# Redesigning a minibinder against an Rrf2 family regulator

The target was an Rrf2 family transcriptional regulator from Halobacteriovoraceae.

Target sequence: MKKNSRTSVAIHSVLHLSMMDRPVTSEELGQCQNTNPVMIRRILGDLKKAEIVDSEKGHGGGWILLKSPKAITFQDIFMALNDSLLPSPIELDEGENCLIMKEICSTMDEFLDEAEILLAKKLSKITIQSLINQIPKTN

Starting binder sequence: PPPLEDILDQFERFMAFVEELFDLYRSFRARFRRGELTEEQMREMARQLARAFRRFLRFIRELAEDE

Folding the sequences together gives this model.
């Protein structure tokens, strides 16, 4: 398992923030995940643009959640990090004039559209709260 | 829901599939543009792409239904 993918870092960071009653710095999030604080800032910056997190300035500042863990889904996080779940079908067909290639691209468009719908449906059912619920409360 | 590490692993494997599909398409397009493919070879490559996409959709449907 790789711990350093953008999606993995984002989800672990949001989960960490959801369990703290205080702002958490990029340095602390990076330590928890063995990840460079610069990468943390970039990823959390994307989440901030999507209004999932915010940053607090000054001493004692850091990152905080803007939404309840019940309202944050994997779909929300994925879309915050990307423009879409899958590549645009139009980009695959760009500049192609051959009829056989256009038929192939049209077929790819249909499959990618269906795949994105199914993936979005799956990811929209997984909330950060559901991950929290898996954590034993003995600690 | 499954453990977080399992979800992340499945997603990483899913994104690897997506990248493989686009690599296959780009390789096919490059060979086609170089004139390296006959009409029959183009049809066979189209069938290979279609088969890869169908396996991909089946994989995603199983993930979507496996709750």
């Amino acid at each position: 398992m790789k711990k350093n993918s953008r999606t993995s870092v984002a989800i672990h960071s949001v989960l960490h923030l959801s369990m703290m009653d205080r702002p958490v710095t990029s340095e602390e999030l990076g330590q928890c995940q063995n990840t460079n604080p610069v990468m943390i800032r970039r990823i959390l910056g994307d989440l901030k643009k999507a209004e999932i997190v915010d940053s607090e300035k000054g001493h004692g500042g850091g990152w905080i959640l803007l939404k309840s863990p019940k309202a944050i889904t994997f779909q929300d996080i994925f879309m915050a990090l990307n423009d879409s779940l899958l590549p645009s079908p139009i980009e695959l067909d760009e500049g192609e004039n051959c009829l056989i290639m256009k038929e192939i691209c049209s077929t790819m468009d249909e499959f990618l559209d269906e795949a994105e719908i199914l993936l979005a449906k799956k990811l929209s059912k997984i909330t950060i709260q559901s991950l929290i619920n898996q954590i034993p409360k003995t600690n | 829901p499954p453990p977080l590490e399992d979800i992340l692993d499945q997603f990483e494997r899913f994104m690897a599939f997506v990248e493989e599909l686009f690599d296959l398409y780009r390789s096919f397009r490059a060979r086609f543009r170089r004139g390296e493919l006959t009409e029959e070879q183009m049809r066979e490559m189209a069938r290979q792409l279609a088969r890869a996409f169908r396996r991909f959709l089946r994989f995603i449907r199983e993930l979507a239904e496996d709750e």

All the structures and binding effects described here were predicted by computer, not measured in a lab.

## Y25R+F28Y+A50G+L63Y

The Y25R+F28Y+A50G+L63Y mutant was predicted to bind the target worse. It could not be placed reliably on the target, so there were no new contacts to inspect. The binder's Y25 had rested on target L92, M101, C105 and M108, a greasy patch that may suit charged arginine poorly, though any of the replacements could have contributed. The starting binder remained the template, the best design so far and the base for the next mutant.

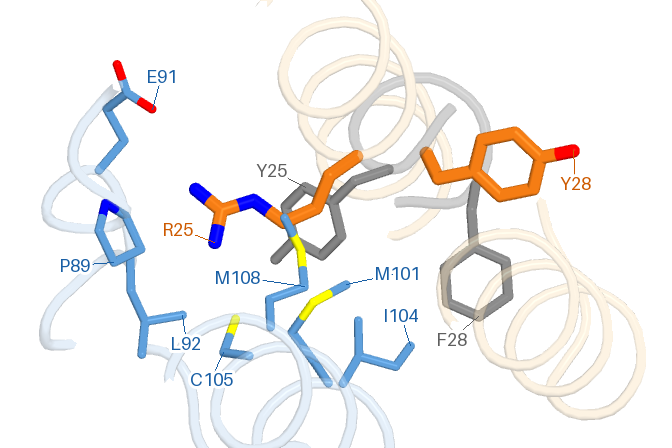
Y25R and F28Y near target M101, I104, C105 and M108, with old side chains in gray, new ones in orange and target residues in blue. Throughout, dashed lines are the polar contacts of just the one model drawn; the description keeps to bonds found in a majority of the models.

## F11L+F32H+L63I

F11L+F32H+L63I was a predicted upgrade to binding. The binder's L11 kept the old contact with target F78 and added L123. Its H32 lay against target C98 and M101, as phenylalanine had, while I63 preserved a backbone hydrogen bond to target K122. No single replacement could take the credit, and all three entered the template.

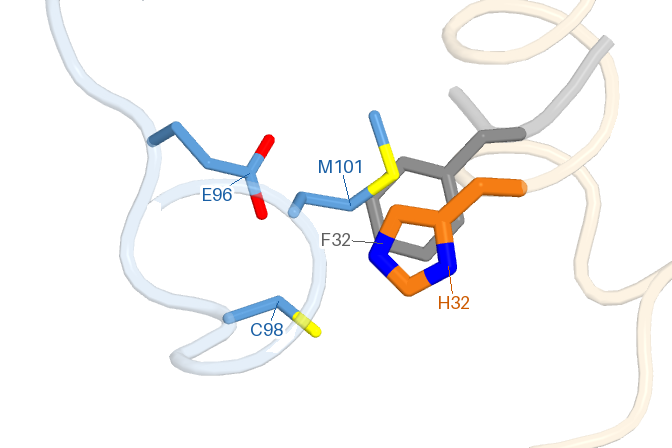
F32H beside target E96, C98 and M101.

## R26Y+M42L+F53Q+A64I

Introducing R26Y+M42L+F53Q+A64I increased the binder's predicted affinity. Binder L42 still covered target I100 and M101, and Q53 kept target F111 but lost M108. Position 26 gave up target L92 and only grazed I90, while position 64 shifted from target I126 to K122. The binder's H32 also gained a hydrogen bond to target E96, one possible source of the benefit. This mutant became the template.

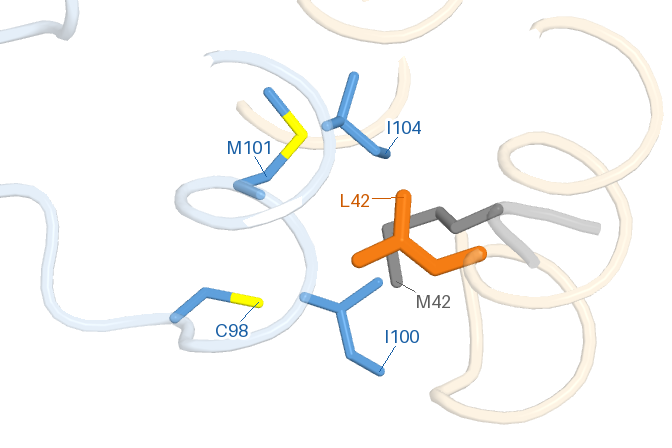
M42L among target C98, I100, M101 and I104.

## R33A+Q53I+I60A+D66M

The R33A+Q53I+I60A+D66M mutant was predicted to bind about as well as the template. The alanines cost the binder a salt bridge to target D93 and most of position 60's packing on target A115 and L118. New contacts elsewhere, including binder Y25 against target M108, may have compensated. The replacements were not kept.

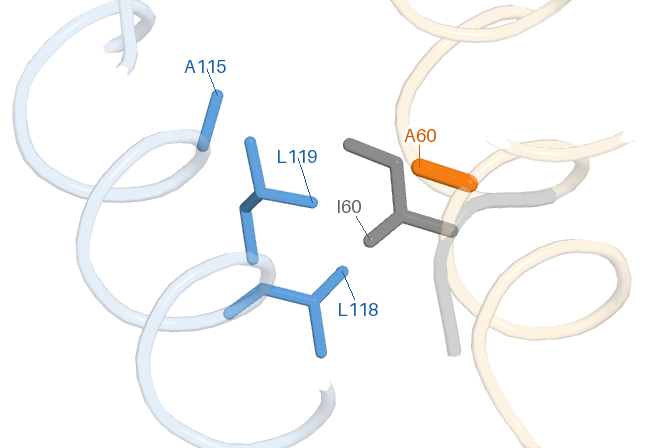
I60A facing target A115, L118 and L119.

## P1A+L21R+R61Y

P1A+L21R+R61Y came out neutral for modelled binding, and the template stood. Binder A1 retained a backbone hydrogen bond to target Q134 but lost proline's packing. Binder R21 still lay on target M108 and F111, presumably using its hydrocarbon stem, and Y61 traded a salt bridge with target E114 for contact with L118.

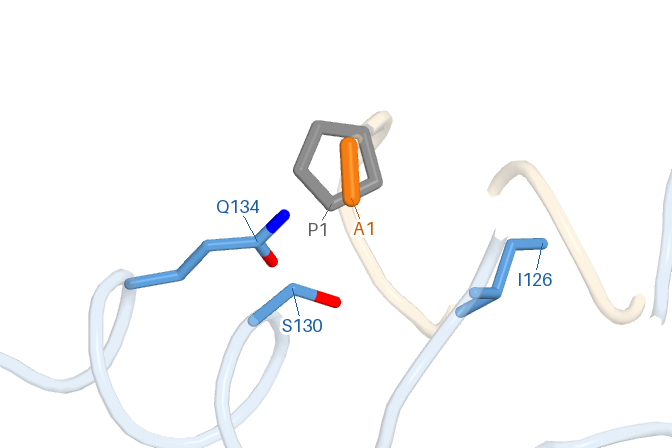
P1A near target I126, S130 and Q134.

## L4F+F14Y+E62I

Introducing L4F+F14Y+E62I decreased predicted affinity, so the set was dropped. Binder F4 added target L15 to its neighbors I11, H12 and L131, but both it and binder P1 lost backbone hydrogen bonds to target Q134. The bulkier ring may have displaced that end of the binder. Its Y14 only brushed target L119, and position 62 made no lasting contact in either form.

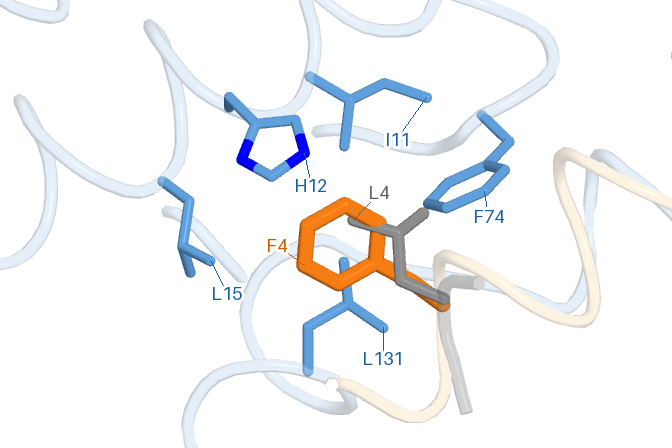
L4F among target I11, H12, L15, F74 and L131.

## E12K+Y25K+R43Q

The E12K+Y25K+R43Q mutant was predicted to bind far worse. Binder K25 formed a salt bridge with target D109 but lost tyrosine's contacts with target I90 and I104. Position 12 stayed marginal, and position 43 stayed on target I100. That made the missing ring the likeliest cause, as a charge pair may not repay lost hydrophobic packing, but Y25K was not tested alone. The template was retained.

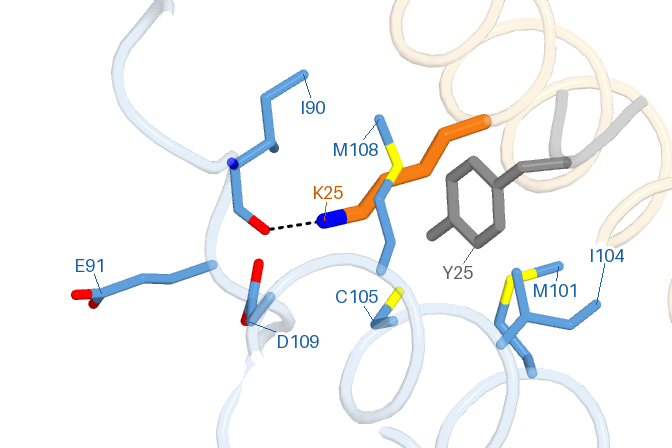
Y25K with target I90, I104, C105, M108 and D109.

## M15R

M15R was a neutral replacement for predicted binding. Arginine settled against target L85, which methionine had only skimmed, while other contacts came and went around the interface. The added packing brought no clear benefit, and the template kept methionine.

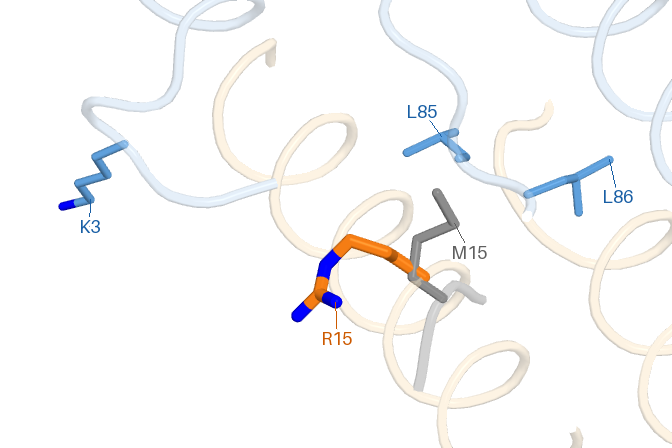
M15R near target K3, L85 and L86.

## L42V

Introducing L42V lowered the computed affinity. Leucine had spanned target I100 and M101, whereas the shorter valine reached only I100. The hydrogen bond from binder H32 to target E96 disappeared as well. This single replacement suggested that reach at position 42 helped seat this end of the binder, and leucine stayed.

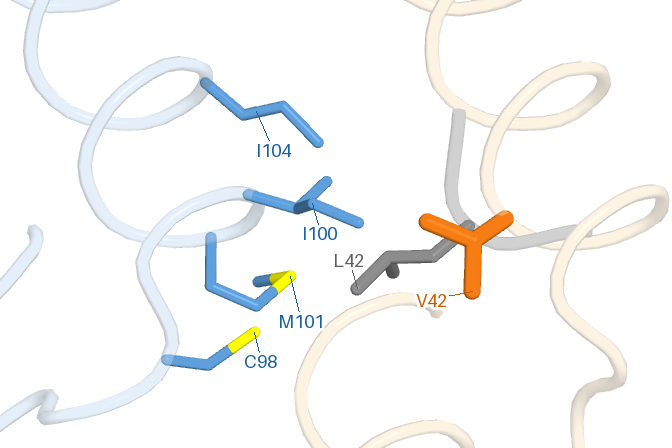
L42V beside target C98, I100, M101 and I104.

## D66W

The D66W mutant was expected to bind about as well as the template. In the binder's tail, tryptophan lay on target K122 and I126 in place of aspartate's contact with K125. A large ring may gain little on a potentially mobile chain end, and it was not adopted.

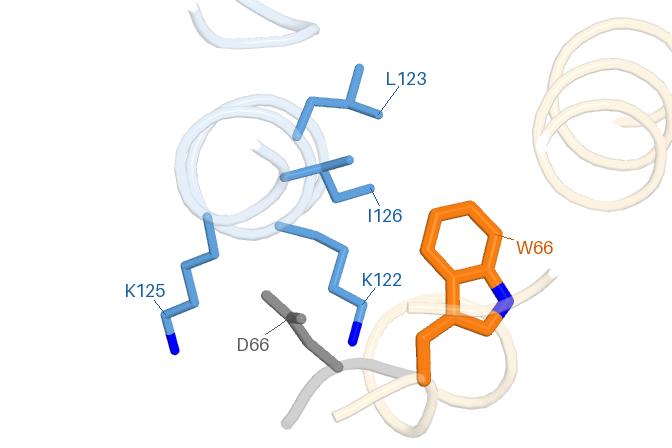
D66W alongside target K122, L123, K125 and I126.

## F14Y

On its own, F14Y was neutral for predicted binding and left the template as it was. Tyrosine held on to target L119 but lost L86, apparently at little cost. This pointed toward L4F, or the combination, as the trouble in L4F+F14Y+E62I.

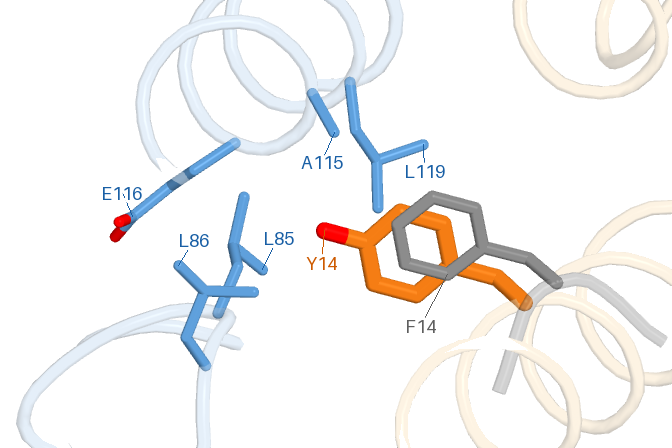
F14Y near target L85, L86, A115 and L119.

## E12K+F14I+L42V+R43Q

Introducing E12K+F14I+L42V+R43Q reduced the modelled affinity. Binder V42 again missed target M101, and H32 again lost its hydrogen bond to target E96. Binder Q43 hardly reached target I100, I14 kept only target L119, and K12 remained peripheral. Because L42V had hurt by itself, the result said little against its companions. None was carried forward.

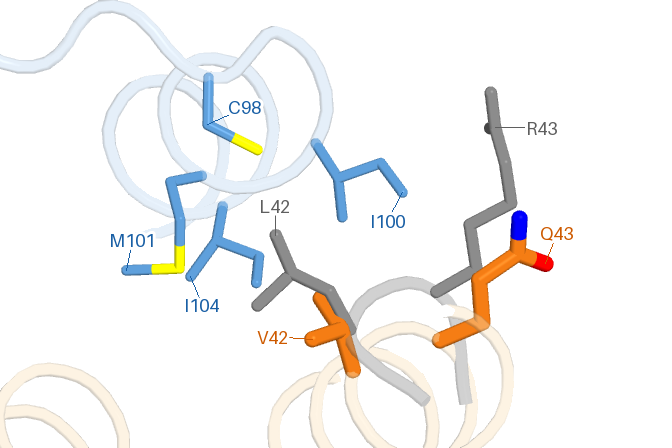
L42V and R43Q by target C98, I100, M101 and I104.

## L4E+Y25F+L57W

The L4E+Y25F+L57W mutant was predicted to bind worse and was set aside. Binder L4 had nestled among target I11, H12 and L131, but glutamate found no stable contact there. Binder F25 kept tyrosine's packing partners and added target M108, while W57 lost target A115. A charge in position 4's largely hydrophobic pocket was the most plausible problem, though it was not isolated.

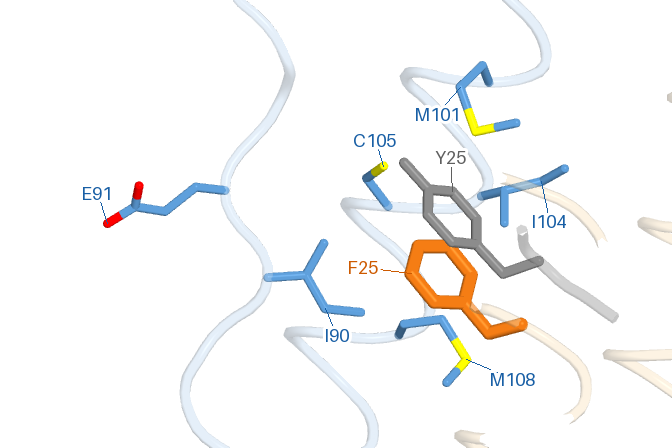
Y25F with target I90, I104, C105 and M108.

## F14V

F14V was an upgrade to predicted binding. Valine made only glancing contact with target L86 and L119, where phenylalanine had packed, and binder I64 picked up target I126. The contacts did not clearly explain the gain, although a smaller side chain may have let the surrounding helices settle more comfortably. V14 joined the template.

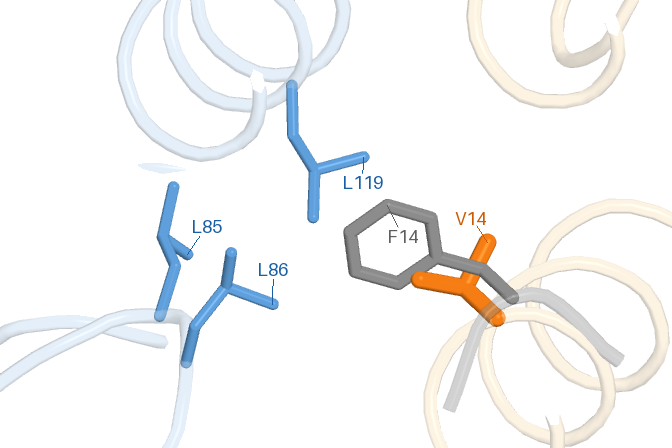
F14V near target L85, L86 and L119.

## P3T+L8F+L21I

Introducing P3T+L8F+L21I raised the predicted affinity. Binder L8 had touched target S8 and F74, whereas F8 spread across target M1, S8, I11 and H12, and its backbone hydrogen-bonded to that of M1. Binder I21 added target M108 alongside F111, and T3 stayed at the fringe near target Q134. The broad ring seemed well suited to the target's N-terminal surface, but the gain belonged to the whole set, which became the template.

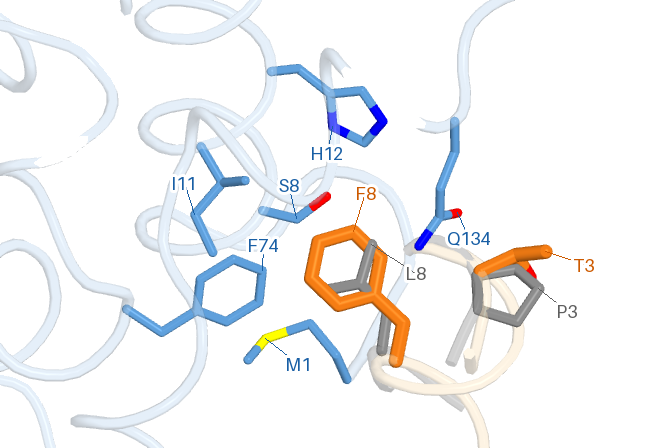
L8F and P3T with target M1, S8, I11, H12 and Q134.

## E39F

The E39F mutant was computed to bind about as well as the template. Phenylalanine leaned on target I100 just as glutamate had, and no other contacts changed. The extra hydrophobic surface found no new partner, and the template kept E39.

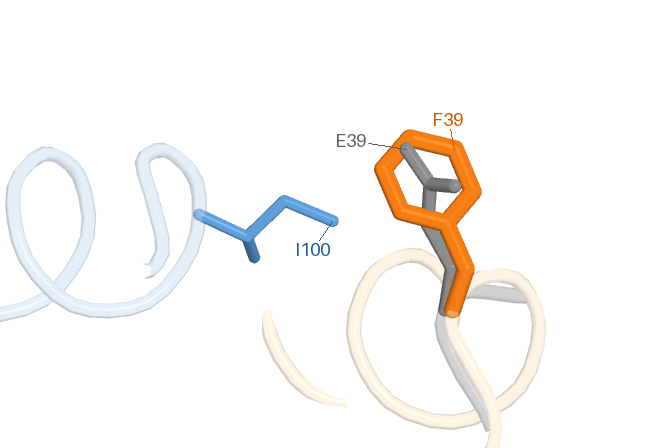
E39F next to target I100.

## P2A+L42I+L49A+F56M

P2A+L42I+L49A+F56M was a predicted downgrade to binding. Binder I42 lost target M101, A49 fell short of target M108, and M56 exchanged target A115 for L86. Although A2 kept its backbone hydrogen bond to target Q134, binder F8 lost its own to target M1, along with some packing. Thinner packing along the second helix may have shifted the whole binder. The template did not change.

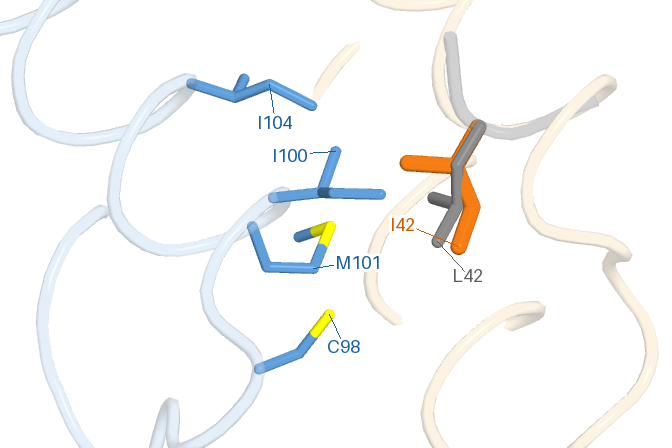
L42I near target C98, I100, M101 and I104.

## F8Y+L42I+I60L

Introducing F8Y+L42I+I60L left predicted affinity essentially unchanged. Binder Y8 gained a hydrogen bond to target S8 and traded target I11 for K3, while L60 kept target A115, L118 and L119. This time binder I42 reached both target I100 and M101, suggesting that isoleucine could serve there in the right surroundings. These conservative replacements were not adopted.

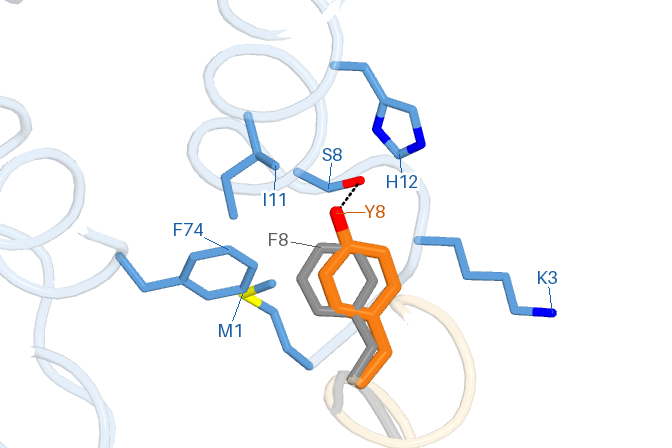
F8Y among target M1, K3, S8, I11 and H12.

## I7M+R29V+H32R

The I7M+R29V+H32R mutant was predicted to bind worse. Binder M7 lost target F74, and V29 scarcely reached target M101. Binder R32 made a salt bridge with target E96 in place of histidine's hydrogen bond, but gave up C98. The new charge pair apparently did not offset the combined loss of packing, and the template stayed.

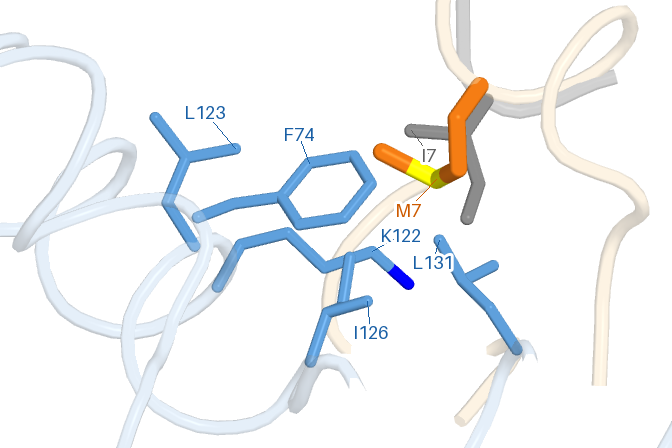
I7M near target F74, L123, I126 and L131.

## The final design

The best design overall was the template produced by P3T+L8F+L21I. Relative to the start, it carried P3T+L8F+F11L+F14V+L21I+R26Y+F32H+M42L+F53Q+L63I+A64I. It was predicted to bind far better than the starting binder, with a confidently modelled interface.

Final binder sequence: PPTLEDIFDQLERVMAFVEEIFDLYYSFRARHRRGELTEEQLREMARQLARAQRRFLRFIREIIEDE

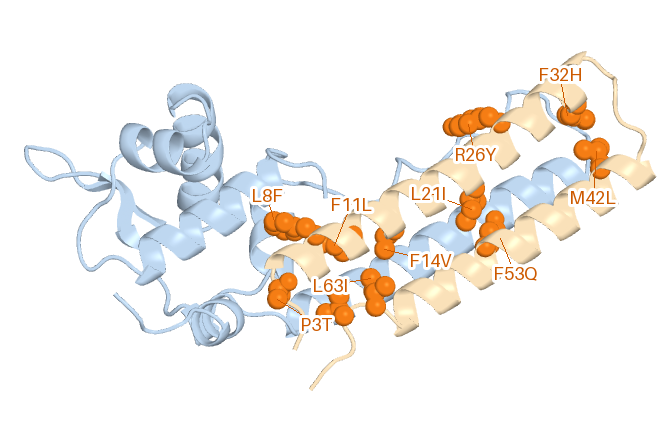
The whole final complex, with the target in pale blue, the binder in pale orange and side chains that differ from the start as orange spheres.

## What this target wants from a binder

The predictions favored a long hydrophobic face built from both binder helices. At one end, binder L4, I7 and an aromatic residue at 8 covered the target surface around M1, I11, H12 and F74. In the middle, binder I21, F22, Y25 and L49 gathered around target M108, while binder F56, L57 and I60 followed the target helix from F111 to L119. At binder position 14, small valine was preferred to an aromatic ring.

At the other end, the models favored a binder residue at 42 long enough to touch both target I100 and M101, such as leucine. Polar contacts bordered the greasy face: binder H32 paired with target E96, R33 with target D93 and R61 with target E114, though the last two were lost in mutants with no clear predicted cost.

The clearest thing to avoid was valine at binder position 42. Combined replacements also argued, less directly, against charges at 4 or 25, a bulky ring at 4, and trimming 29 or 49. Large aromatics at the binder's peripheral positions 39 and 66 brought no predicted gain, so the models favored matching each side chain to its site over simply adding hydrophobic bulk.